Student: A phenylalanine in the loop just past one of the target's strands catches my eye. It belongs to a nuclear transport factor 2 family protein from Hymenobacter.

The target sequence: MEKEVVAVRDLIVQQAKHFLTEAGAFYPFGALLKTDGSLALIGIEDAEDVEPAKMVERLERQVWEQLAGGEALVGGIGVDLILRFSAETAPTDAVHIRLLAHYGYAIDYFITYRLAEDRLICDPLFDNEGTLTLE

The starting minibinder: MIIIVDVFGDLEKKKNKTKLEKIGDYYVLSKFEYDKRIYSLEIYDKDGNALLFFQIQYKNPMYDKVRFEFDVDKKTLKVSN

How do they meet?

Tutor: That is the target's F85, touched by binder F54. The binder's fifth strand pairs with the target strand at I82 and R84, and the following loop and seventh strand add contacts. All structures and binding outcomes here are computed, with none measured.

Student: What does the first step, N60V in that binder loop, do?

Tutor: It is predicted to boost binding greatly, and becomes the current lead. N60 rested against the target's Y27, while valine has no consistent partner, so the contacts don't explain the gain.

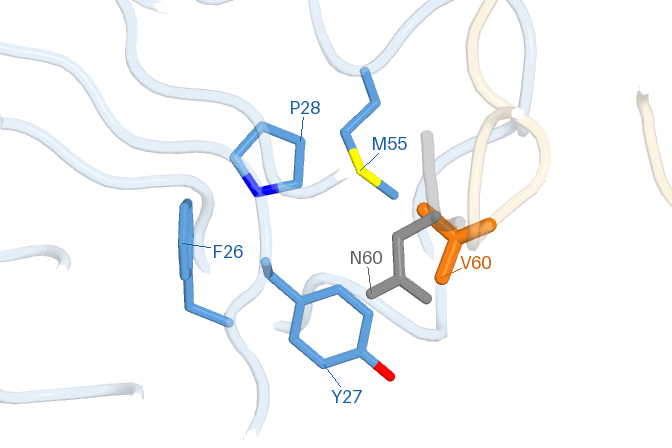
N60V beside target F26, Y27, P28 and M55, with the old side chain gray, the new orange and target residues blue. Throughout, dashed lines are the polar contacts of just the one model drawn; the text follows the consensus of the predictions, so the two can differ.

Student: And F53Y+Q55S+L77F, on the two strands?

Tutor: These are predicted to diminish binding sharply. Previously F53 lay against target R84, S86 and A87, Q55 paired with R84, and L77 touched L132. Now no reliable pose emerges, and no single edit can be blamed.

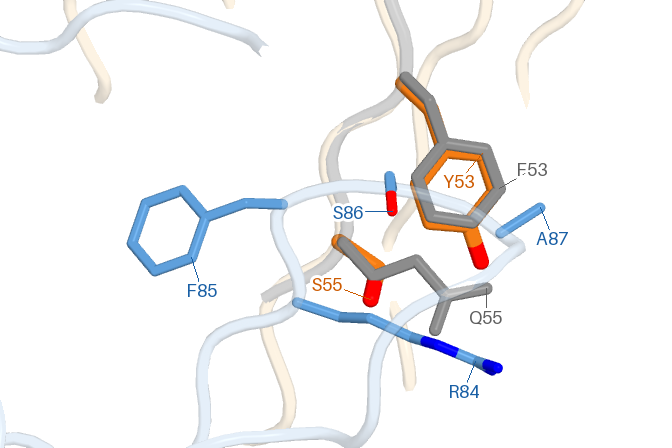
F53Y+Q55S with target R84, F85, S86 and A87.

Student: What about Q57R+M62N+V79L?

Tutor: The trio is predicted to diminish binding. Arginine keeps the backbone bond to target I82, and leucine gains contact with N128 and L132. In the loop, however, M62 touched target P28, V56 and V79, while asparagine reaches only V56. Losing that nonpolar cover may be the cost.

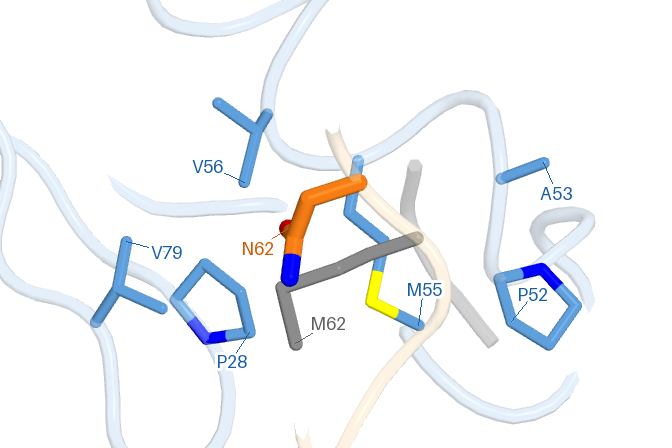
M62N among target P28, P52, M55, V56 and V79.

Student: How does K78W fare on the seventh strand?

Tutor: It is predicted to diminish binding severely. Both residues touch target N128, so contacts leave this unexplained. Perhaps the spot suits a flexible, charged side chain better than a bulky ring.

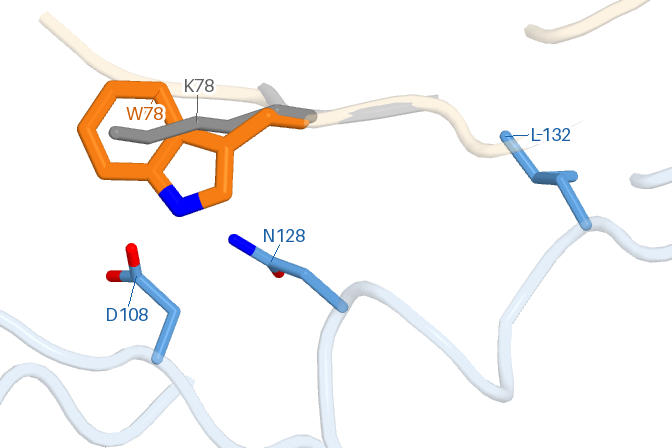
K78W near target D108, N128 and L132.

Student: And L52Y+P61F+V79N?

Tutor: Together they are predicted to diminish binding greatly, and the pose shifts. Binder position 52 loses target L134, phenylalanine only grazes the P52 that proline rested on, and binder L77 leaves L132. New contacts, including asparagine's hydrogen bond to target T131, apparently don't compensate.

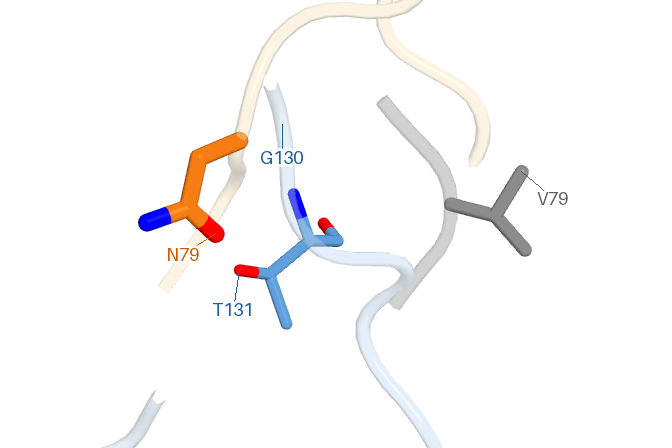
V79N near target G130 and T131, with the old binder laid onto the new pose.

Student: What comes of the loop edits L11I+P61V?

Tutor: They are predicted to boost binding, giving a new current lead. I11 reaches target A53, where leucine had no steady partner. V61 trades target P52 for P28, M55 and V56, and binder K59 gains a backbone bond to D80. Although M62 loses some contacts, the loop may sit better overall; either edit could be responsible.

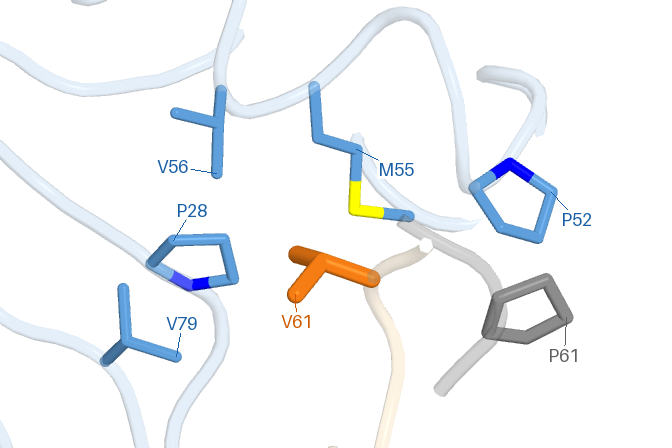
P61V among target P28, P52, M55 and V56.

Student: Then L52D+F54L+K78Y?

Tutor: That set is predicted to diminish binding drastically, leaving no dependable pose. Binder L52 and K78 had little contact in the current lead, but F54 lay against target L83 and F85. Shrinking that ring is one suspect, as are the new strand charge and the lost lysine.

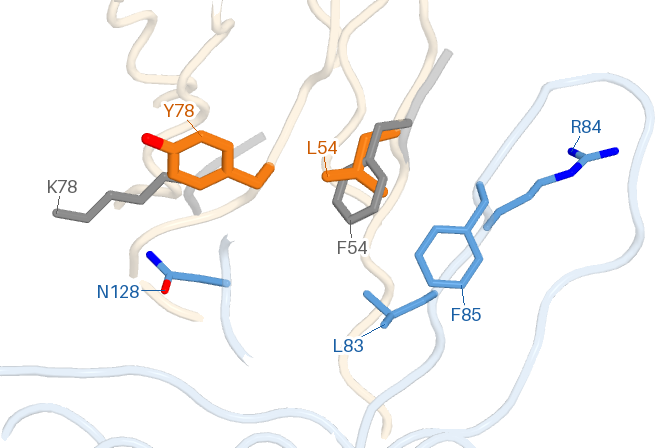
F54L+K78Y with target L83, F85 and N128.

Student: What happens with E12K+V60N+V61G?

Tutor: The combination is predicted to boost binding and becomes the current lead. Position 12 has no steady contact either way. V60 touched target Y27, P28 and M55; the restored asparagine keeps Y27 and hydrogen bonds to F26's backbone. Glycine only brushes valine's former partners, but binder Y63 gains target H96 and R98, and binder N81 gains R98. Glycine may let the loop settle differently, which could explain asparagine's success this time, though no edit is isolated.

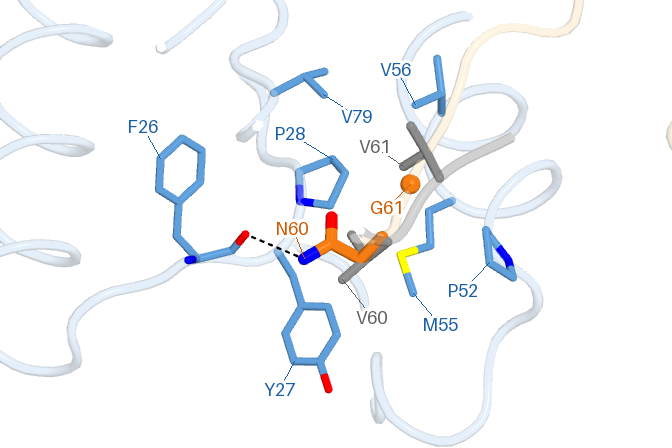
V60N+V61G beside target F26, Y27, P28, M55 and V56.

Student: How about L52Y+F54P on the fifth strand?

Tutor: The pair is predicted to diminish binding heavily. Tyrosine keeps leucine's contact with target L134, but proline loses L83 and scarcely reaches F85. Proline also lacks a backbone hydrogen bond donor, so it may distort the strand.

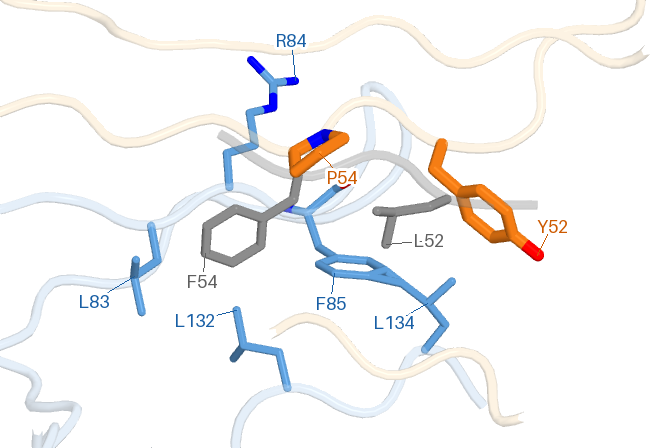
L52Y+F54P with target L83, R84, F85 and L134.

Student: And F54R alone?

Tutor: It is predicted to diminish binding. Arginine retains target F85 and forms a salt bridge with E129, but loses L83, while binder I56 loses L81. I infer that the charge pair cannot replace phenylalanine's fit on this hydrophobic patch.

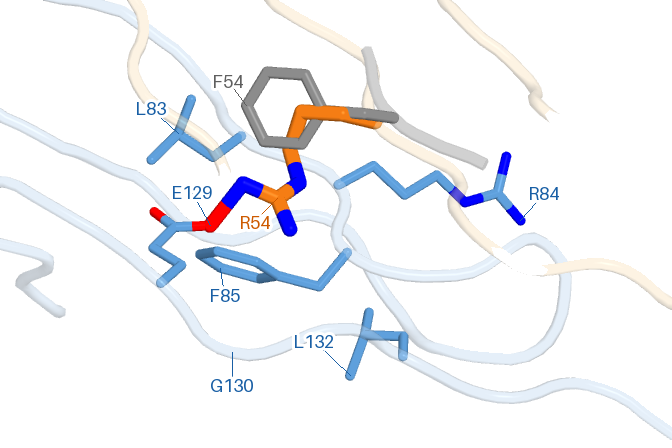
F54R with target L83, F85 and E129.

Student: What does F53Y+Y58I do?

Tutor: This step is predicted to diminish binding. Y53 keeps phenylalanine's three partners on the target, whereas I58 holds L81 but loses V79, and binder Y63 leaves R98. The shorter reach at 58 is the likelier cause, though unproven.

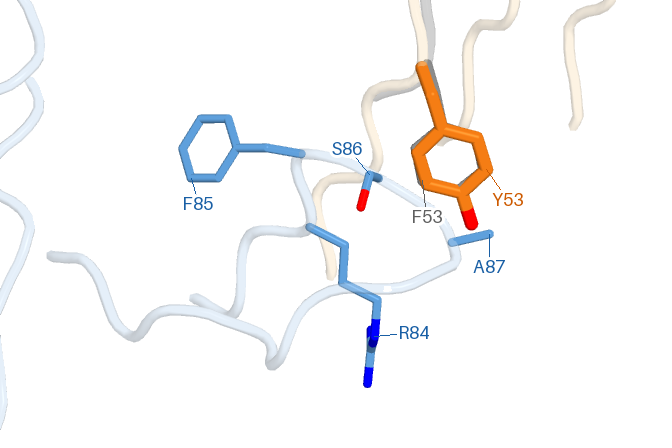
F53Y against target R84, S86 and A87.

Student: And I56W+Y63N?

Tutor: These edits are also predicted to diminish binding. Tryptophan adds target H96 and F110 to isoleucine's L81 and L83. Asparagine, though, keeps only V56 of tyrosine's partners, losing E60, H96 and R98. That loss may outweigh the additions, or tryptophan may crowd the interface.

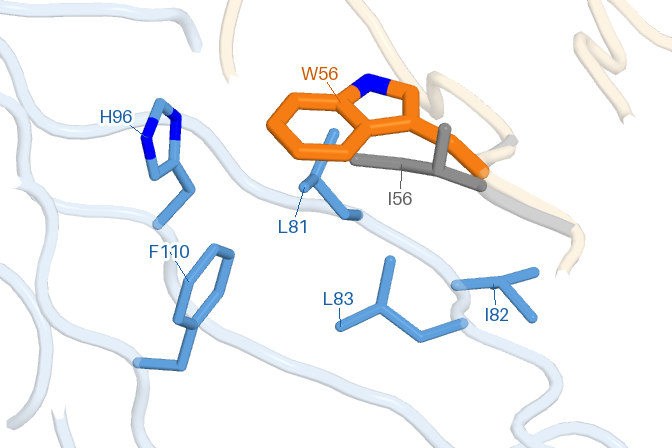
I56W among target L81, L83, H96 and F110.

Student: What about Y63K by itself?

Tutor: It is predicted to diminish binding steeply. Lysine keeps target V56 and forms a salt bridge with E60, but loses H96 and brings positive charge near R98. Binder N60's bond to F26 disappears too. Repulsion and the missing ring plausibly unsettle the loop.

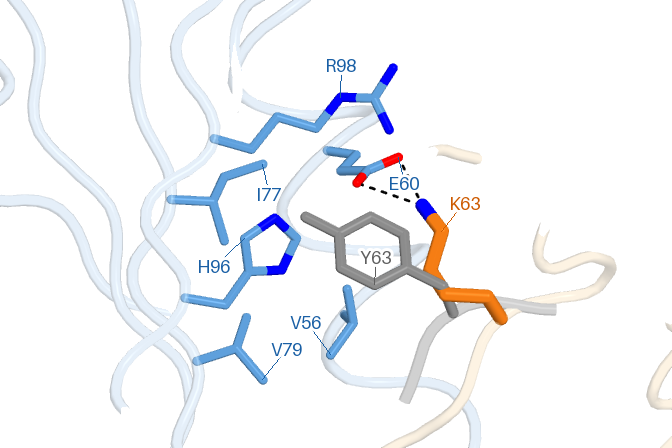
Y63K among target V56, E60, H96 and R98.

Student: How does M62P+K78P+S80Y turn out?

Tutor: It is predicted to diminish binding by a wide margin. P62 loses methionine's backbone bond to target P52, and binder K59 and N60 lose their bonds to the backbones of D80 and F26. P78 still touches target N128, while Y80 loses even serine's faint contacts. The prolines probably strain the loop and strand.

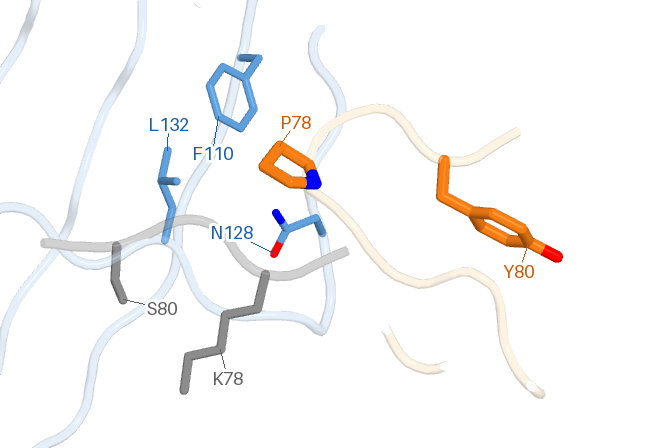
K78P+S80Y near target F110, N128 and L132, with the old binder laid onto the new pose.

Student: And N60V+M62K?

Tutor: This pair is predicted to diminish binding. Valine touches target Y27, P28 and P52 but gives up the F26 bond. Lysine loses methionine's hold on P52, and binder D64 nears the like-charged target E57. Valine helped earlier, so either its value depends on its neighbours or lysine is the problem.

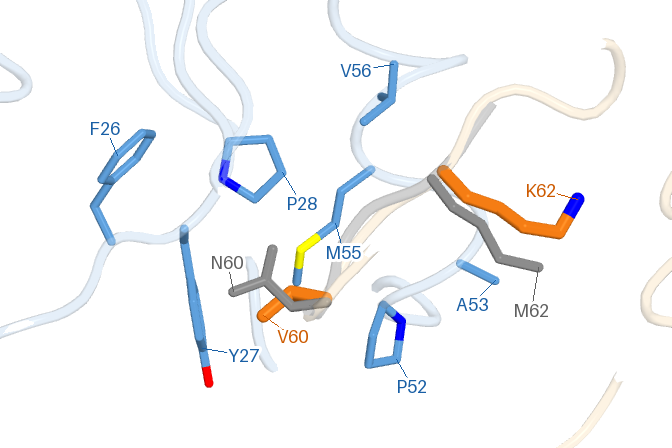
N60V+M62K beside target F26, Y27, P28 and P52.

Student: What of F54W+G61V?

Tutor: They are predicted to diminish binding strongly. Tryptophan keeps target L83 and F85, and valine regains P28, M55 and V56. However, binder Y63 loses H96 and R98, contacts that arrived alongside glycine. Valine may reshape the loop, though tryptophan's bulk could also matter.

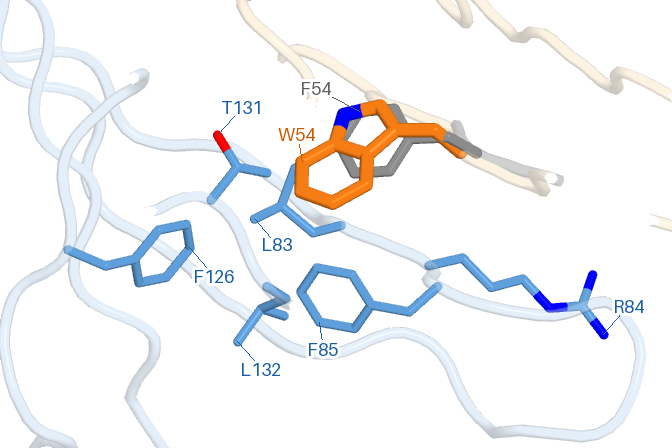
F54W with target L83, R84 and F85.

Student: And Y63H?

Tutor: It is predicted to diminish binding. Histidine retains only target V56, losing E60, H96 and R98. The smaller ring seemingly cannot span the site as tyrosine does.

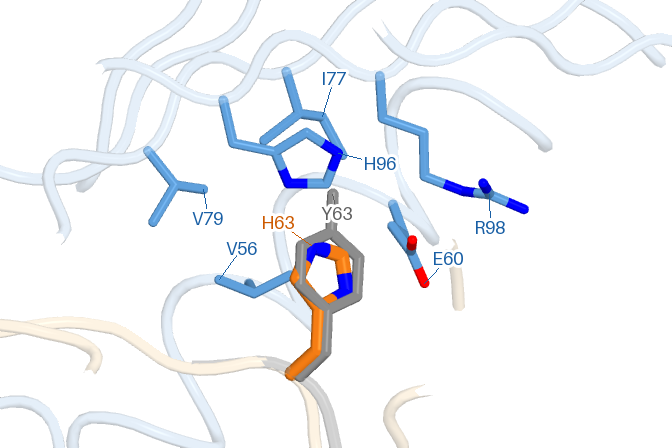
Y63H among target V56, E60, H96 and R98.

Student: Which design comes out best overall?

Tutor: The one from the E12K+V60N+V61G step, predicted to bind far better than the start, with a confidently modelled interface. Its net edits are L11I+E12K+P61G.

Its sequence: MIIIVDVFGDIKKKKNKTKLEKIGDYYVLSKFEYDKRIYSLEIYDKDGNALLFFQIQYKNGMYDKVRFEFDVDKKTLKVSN

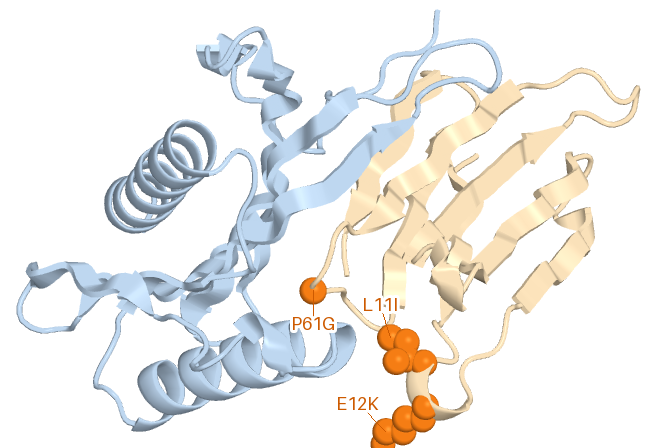
The whole final complex, with the target pale blue, the binder pale orange and side chains that differ from the start as orange spheres.

Student: So what does this target want from a binder?

Tutor: The predictions favor a strand paired with target D80, I82 and R84 through the backbones of binder K59, Q57 and Q55, with K59 also forming salt bridges to D80 and D93. Binder F54, I56 and Y58 supply hydrophobic cover for target V79, L81, L83 and F85.

In the loop, they favor Y63 spanning target V56, E60, H96 and R98, and M62 against P52. Glycine at binder 61 works alongside N60, which bonds to target F26, though that evidence comes from combined edits.

They disfavor arginine at binder 54, lysine or histidine at 63, and tryptophan at 78. Prolines in the contacting strands also look risky, as does trading an aromatic contact for a salt bridge.